Variants of a minibinder against a Streptomyces acyl carrier protein

The target was an acyl carrier protein from Streptomyces: MTDQAVEEFGTESLVGILQELFGFPADVLAPTTTLDELGLDSLALLEMGAFLQERTGVEVGSRLGEISRSAPLDQVARTVAAALAR

The starting binder had this sequence: ENESPEESQAKFLSMIKIELDESAIDIKQKEALAAALGGKDDKLVKLIAMRKRMYSRLKAIYNRKA

A model of the two together, with the target as the first chain:
């Protein structure tokens, strides 16, 4: 028997968080949109990390705080997913 | 990958503290710019308000965890 279906953290999950925390309209939040294009810096990424830690119990904010500002959202989502899967 | 949960948390808190200090300076600089522009740059005023909200929320998180 395989384990239960694991909730997958993907780009759509990240988009929802960005809308909840920062109020971005959906039409600017494409998988290829970069953190620079959204004006997101370390302050925003650390807040997002704290939000994720509250929901998951996993410390991911230190990884988020180090992500390149040129990273597209799909790459950001993969980084989060990898950290959660540890 | 060999970090303990305690080491990972300490690193996170350290990064937060550094960012809070840097953001306080940045917010003050942006406020000075907005004042120099007579408060007429609506985008800058809204940006400052957003940054202050983010700062306050992260500060509260830091105080709770530290």
């Amino acid at each position: 028997m395989t384990d239960q279906a694991v909730e997958e953290f993907g780009t759509e999950s990240l988009v929802g968080i960005l809308q909840e925390l920062f109020g971005f309209p959906a039409d600017v939040l494409a998988p290829t949109t970069t953190l620079d294009e959204l004006g997101l810096d370390s302050l925003a990424l650390l807040e997002m990390g704290a939000f994720l830690q509250e929901r998951t119990g996993v410390e991911v904010g230190s990884r988020l705080g180090e992500i390149s500002r040129s990273a597209p959202l799909d790459q950001v989502a993969r980084t989060v997913a990898a950290a959660l899967a540890r | 990958e060999n970090e303990s949960p305690e080491e990972s948390q300490a690193k996170f808190l350290s990064m937060i503290k550094i960012e809070l200090d840097e953001s306080a300076i940045d917010i003050k600089q942006k406020e000075a710019l907005a004042a120099a522009l007579g408060g007429k740059d609506d985008k800058l005023v809204k940006l400052i308000a957003m940054r202050k909200r983010m700062y306050s929320r992260l500060k509260a998180i830091y105080n709770r965890k530290a």

Every structure and every statement about binding here came from computation, and none was measured.

The first variant put glycine in place of the binder's Glu19 and lysine in place of its Arg53, and was predicted to bind far more weakly than the start. Glu19, on the first helix, had rested against the target's Ser42, Leu43 and Leu46, whereas glycine only grazed Leu43. On the second helix, lysine lost Arg53's hydrogen bond to the backbone of target Leu21, though binder Arg57 took it up. Lost packing and glycine's poor support for a helix were plausible causes, but the mutations were not separated. The start remained the working design.

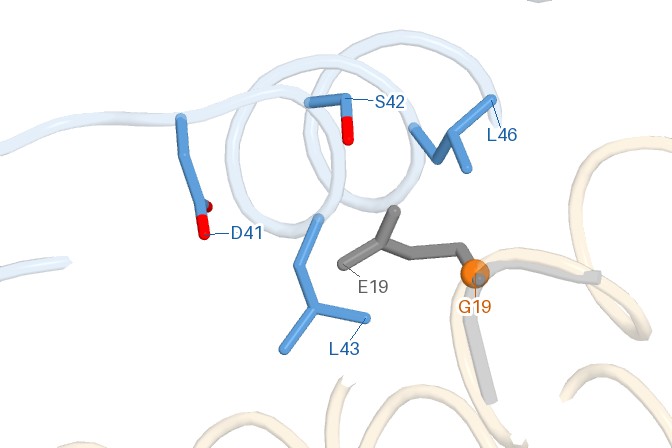
Glycine in place of Glu19 near target Asp41, Ser42, Leu43 and Leu46, with the old side chain gray, the new residue orange and the target's residues blue. Throughout, dashed lines are the polar contacts of just the one model drawn; a bond that most other predictions lack is treated as absent in the text.

Methionine in place of Arg57, on the binder's second helix, was predicted to be neutral and was not kept. The salt bridge to target Glu47 disappeared, as did a hydrogen bond from binder Lys65 to target Gln53. Methionine still lay against Glu47, suggesting that packing could serve here without a charge.

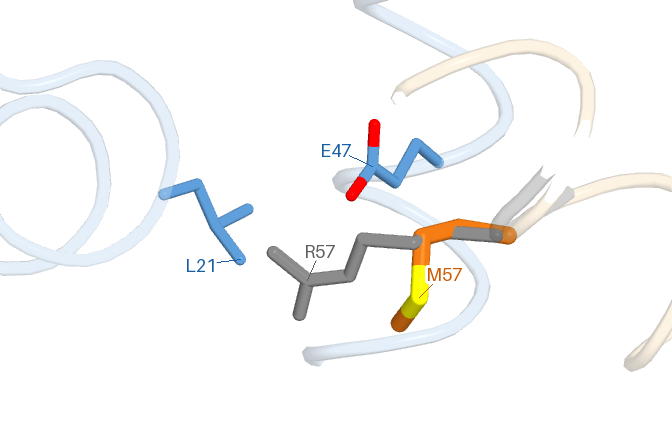
Methionine in place of Arg57, with target Leu21 and Glu47.

With leucine in place of Lys65, near its C terminus, the binder was predicted to bind more weakly. Leucine could not hydrogen bond to target Gln53 and found no lasting contact, while binder Arg53 lost its bond to target Leu21. The previous variant had shed the Gln53 bond without penalty, so that loss alone was an incomplete explanation.

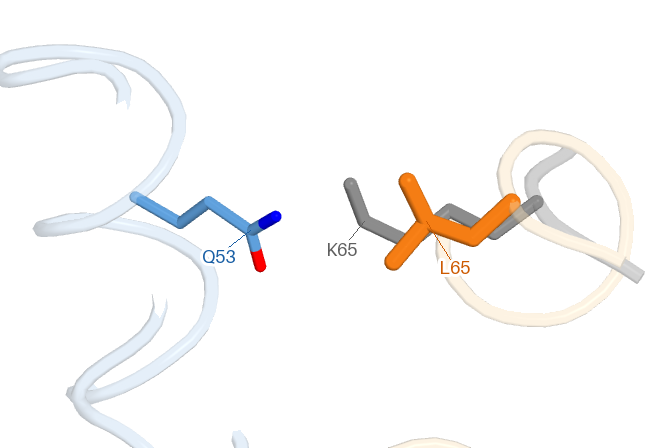
Leucine in place of Lys65, with target Gln53.

Alanine in place of Ser23, on the binder's first helix, left predicted binding about the same and was not adopted. Either small side chain touched target Leu43, so the hydroxyl appeared dispensable. Binder Glu19 and Arg51 lost contact with Leu43, and Glu19 no longer sat near the negative charge of target Asp41.

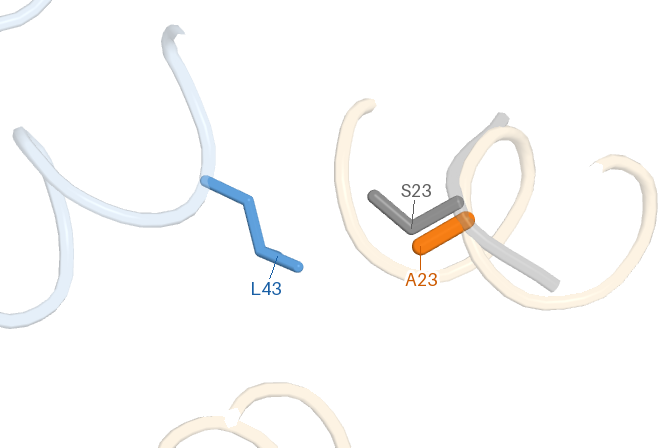
Alanine in place of Ser23, with target Leu43.

Glutamine in place of Met54 and methionine in place of Leu58, both on the binder's second helix, were together predicted to be beneficial. Glutamine kept contact with target Leu43 but gave up Phe22 and Ala44. The longer, flexible Met58 retained target Leu43 and Leu46 and also reached Glu47. Binder Leu20 now met Leu43, and binder Glu19 was no longer close to target Asp41, though binder Arg51 and Arg53 lost contacts. Closer packing around Leu43 may have outweighed the losses. This variant became the working design.

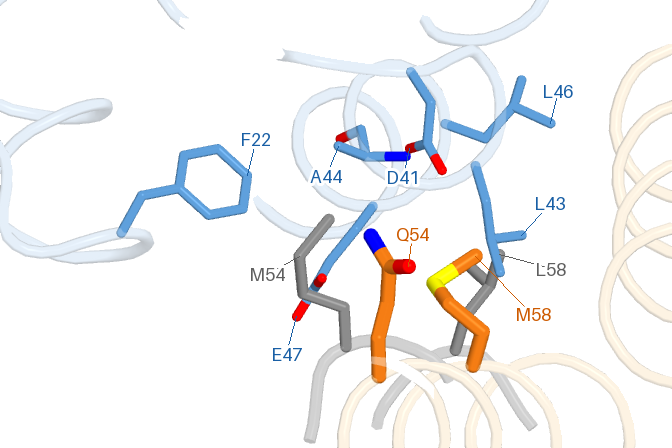
Glutamine in place of Met54 and methionine in place of Leu58, with target Phe22, Asp41, Leu43, Ala44, Leu46 and Glu47.

Putting leucine back in place of the binder's Met58 gave a variant predicted to bind more weakly. Leucine touched the same target residues, Leu43, Leu46 and Glu47, but binder Leu20 parted from Leu43. Because Gln54 was unchanged, the comparison isolated a benefit of methionine, whose unbranched chain perhaps let both helices settle against the target. Met58 stayed.

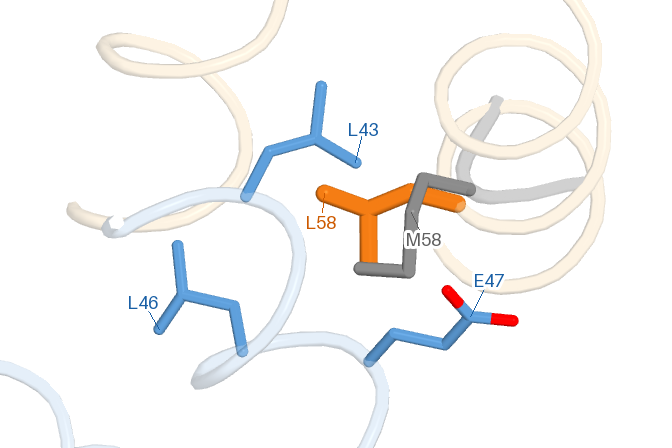
Leucine in place of Met58, with target Leu43, Leu46 and Glu47.

Tyrosine in place of Phe12 and phenylalanine in place of Ile16, on the binder's first helix, were predicted to be strongly deleterious. Phe12 had nestled among target Leu46, Gly49, Ala50, Glu59 and Gly61. Tyrosine hydrogen bonded to the backbone of Leu46 and Ala50 and touched Ser62, but no longer packed against Gly49 or Ala50. Position 16 switched from target Leu46 to Leu43, and binder Ile61 lost Ala50. The added bulk probably disturbed a close fit, though neither mutation could be blamed alone.

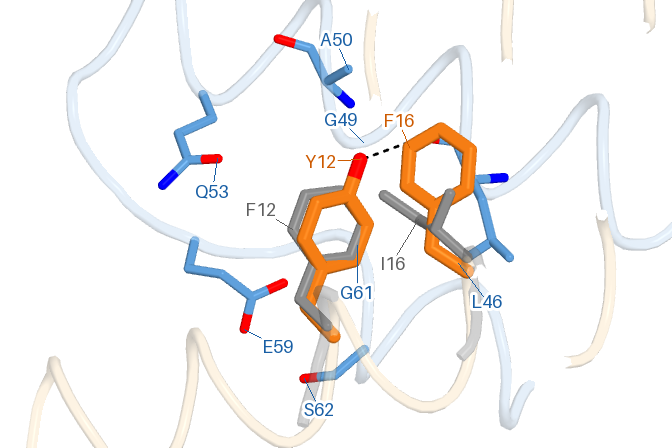
Tyrosine in place of Phe12 and phenylalanine in place of Ile16, with target residues including Leu46, Gly49, Ala50 and Gly61.

Valine in place of the binder's Ile16 was predicted to weaken binding. It still touched target Leu46, but being one carbon shorter, it may have filled the space less well. Binder Lys65 also lost its hydrogen bond to target Gln53.

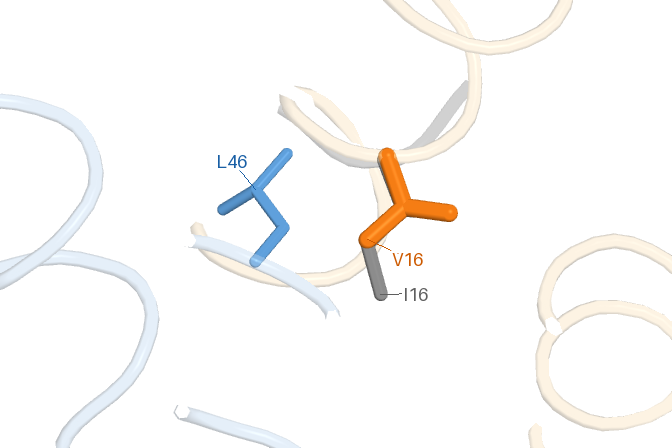
Valine in place of Ile16, with target Leu46.

On the binder's second helix, alanine in place of Ile61 was predicted to be deleterious. Isoleucine had covered target Ala50, whereas alanine made no consistent contact. Binder Lys65 came against Ala50, apparently without making up for the lost hydrophobic surface.

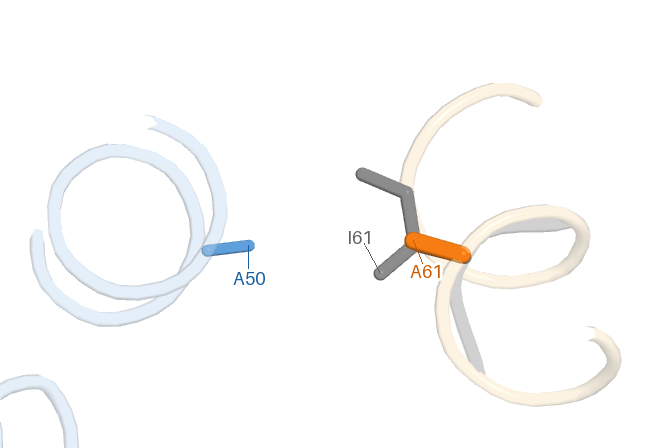
Alanine in place of Ile61, with target Ala50.

A variant with asparagine in place of the binder's Arg57 was predicted to bind more weakly. A hydrogen bond replaced the salt bridge to target Glu47, and binder Gln54 slipped off target Leu43. Since uncharged methionine had been tolerated in the starting design, asparagine's short reach seemed a likelier cause than lost charge alone.

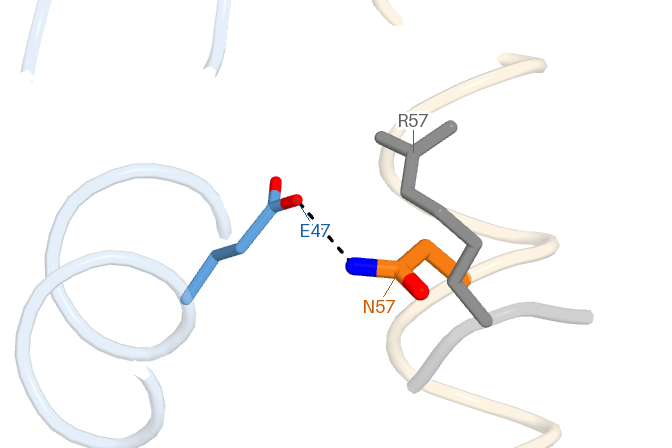
Asparagine in place of Arg57, with target Glu47.

With serine in place of Glu1, in its N-terminal loop, the binder was predicted to bind more tightly. Glutamate had only brushed target Arg86, and serine made similarly faint contact with Arg63 and Arg86. Elsewhere, binder Gln54 gained a hydrogen bond to target Asp41, but the contacts at position 1 did not explain the gain. Ser1 joined Gln54 and Met58 in the working design.

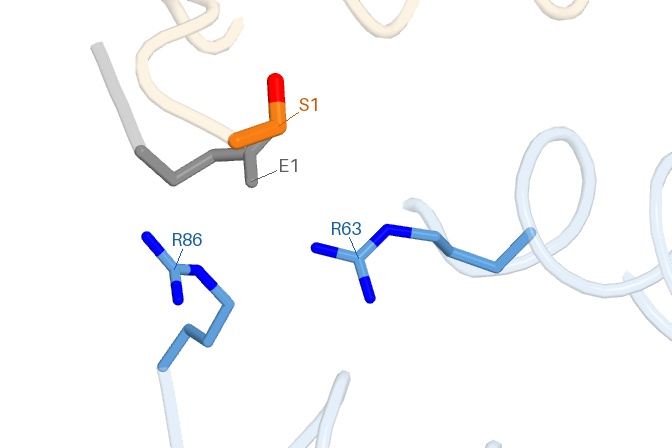
Serine in place of Glu1, with target Arg63 and Arg86.

Tyrosine in place of the binder's Lys11, combined with alanine in place of its Phe12, was predicted to weaken binding greatly. Lys11 had lain against target Ser62 and formed a salt bridge with Glu66, while Phe12 had spanned the surface between target Leu46 and Gly61. The variant could not be placed reliably on the target, so its contacts were unknown. Removing the charge and the ring together may have cost the first helix its anchorage.

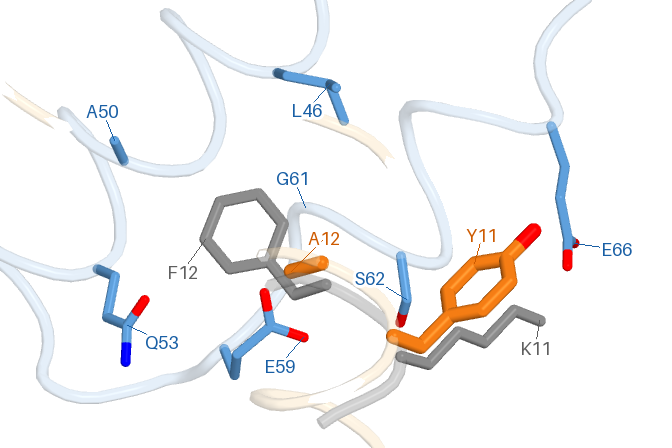
Tyrosine in place of Lys11 and alanine in place of Phe12, with target residues including Leu46, Ala50, Ser62 and Glu66.

Isoleucine in place of the binder's Glu19 and leucine in place of its Met58 were jointly predicted to be deleterious. Isoleucine preserved contact with target Ser42, Leu43 and Leu46, but leucine fell short of target Glu47. Binder Leu20 left Leu43, and binder Gln54 lost its bond to target Asp41. Leucine at 58 had already been unfavorable, so isoleucine's own effect was unclear.

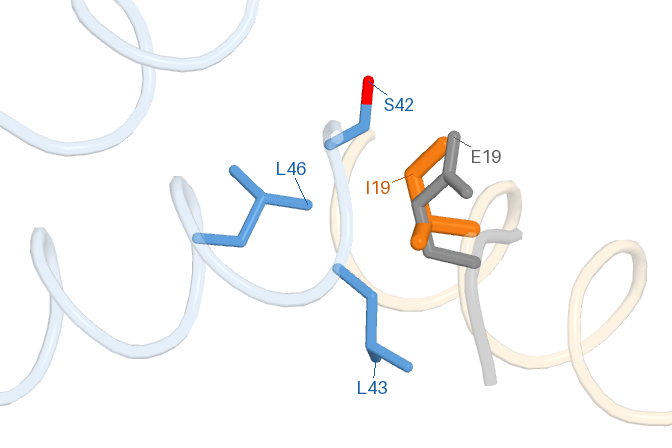
Isoleucine in place of Glu19, with target Ser42, Leu43 and Leu46.

A binder carrying leucine in place of Ile16 and histidine in place of Arg57 was predicted to bind about as tightly as the working design. Leucine kept contact with target Leu46. Histidine traded the salt bridge for packing and a hydrogen bond with target Glu47, to which binder Gln54 also bonded. These gains may have offset binder Phe12 losing target Gly49 and Ala50, and binder Met15 losing Leu46. Neither mutation was carried forward.

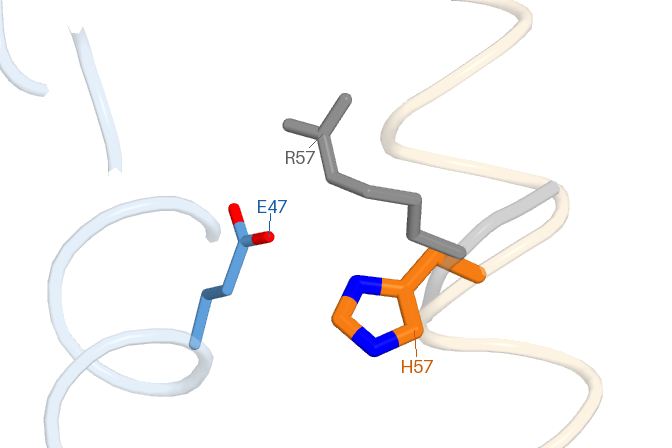
Histidine in place of Arg57, with target Glu47.

Threonine in place of the binder's Glu19 was predicted to be deleterious. It touched the same target residues, Ser42, Leu43 and Leu46, so local contacts offered little explanation. Binder Gln54 gained contact with target Ala44 but lost its bond to Asp41. Threonine branches close to the backbone, which may have suited the helix less well.

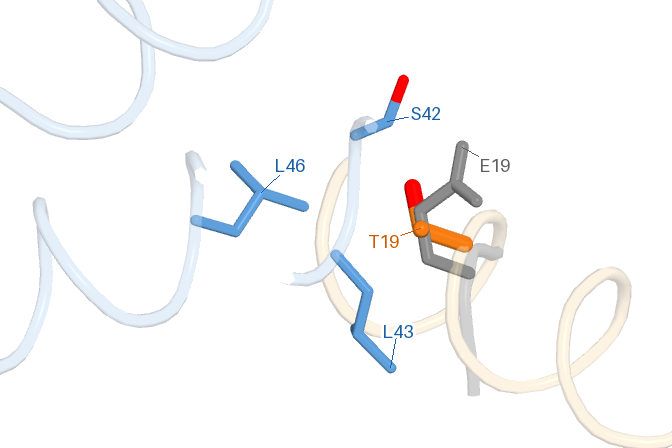
Threonine in place of Glu19, with target Ser42, Leu43 and Leu46.

Leucine in place of the binder's Met58, now as the only mutation to the design containing Ser1, was again predicted to weaken binding. Position 58 lost target Glu47, binder Leu20 lost target Leu43, and binder Gln54 lost its bond to target Asp41. The same losses had appeared in the variant with Ile19, suggesting that leucine was enough to cause them.

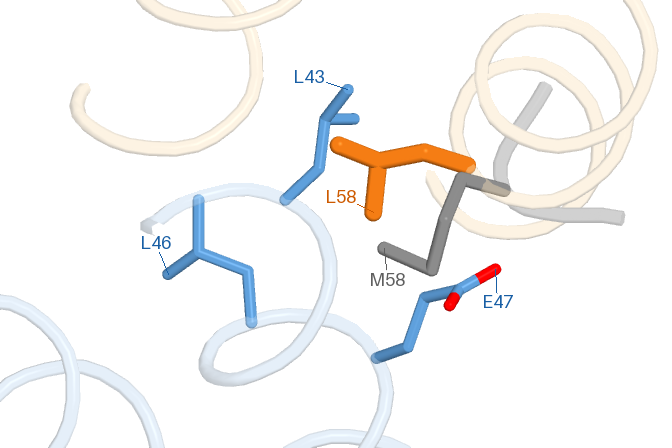
Leucine in place of Met58, with target Leu43, Leu46 and Glu47.

With arginine in place of both Met15 and Glu19, the binder was predicted to bind far more weakly. Met15 had lain across target Leu46, Ser62 and Gly65, and Glu19 across Ser42, Leu43 and Leu46. No dependable bound arrangement emerged to show new contacts. Two long, positively charged side chains were probably hard to bury against this leucine-rich surface, though their separate effects were unknown.

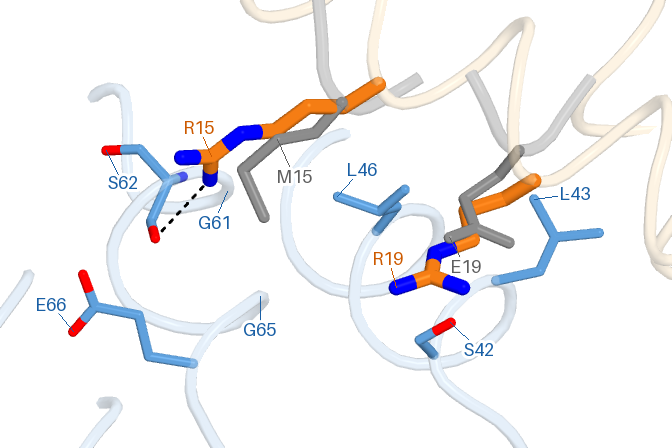
Arginine in place of Met15 and Glu19, with target residues including Ser42, Leu43, Leu46, Ser62 and Gly65.

The best design overall carried Ser1, Gln54 and Met58, and was predicted to bind more tightly than the start: SNESPEESQAKFLSMIKIELDESAIDIKQKEALAAALGGKDDKLVKLIAMRKRQYSRMKAIYNRKA

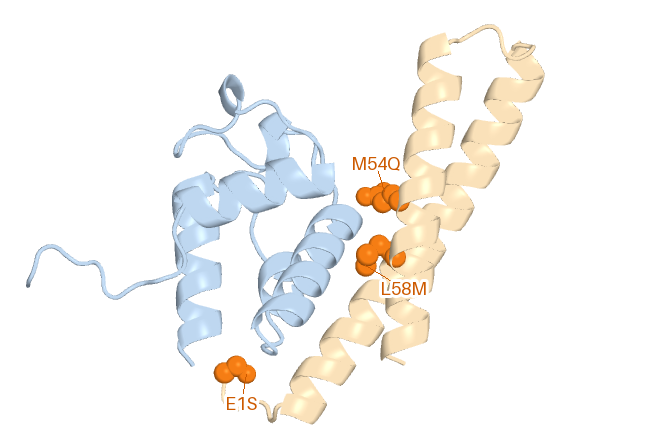
The whole final complex, with the target pale blue, the binder pale orange and the side chains that differ from the start as orange spheres.

The predictions favored a binder that covered the target's Leu43, Leu46 and Ala50 with closely fitting hydrophobic side chains. Single mutations supported methionine over leucine at binder position 58, isoleucine over valine at 16, and isoleucine over alanine at 61. Binder Phe12 and Met15 extended that cover toward target Gly61 and Gly65, although the evidence for them came from paired mutations.

Around this core, the predictions favored glutamate over threonine at binder position 19, lysine over leucine at 65, and a side chain at 57 able to form a salt bridge with target Glu47 or pack against it. Binder Lys11 and Gln54 supplied polar partners for target Glu66 and Asp41, though neither was tested alone, and serine was preferred at position 1 for unclear reasons. The predictions argued against shrinking the core side chains, enlarging positions 12 and 16 together, or placing arginine at both 15 and 19.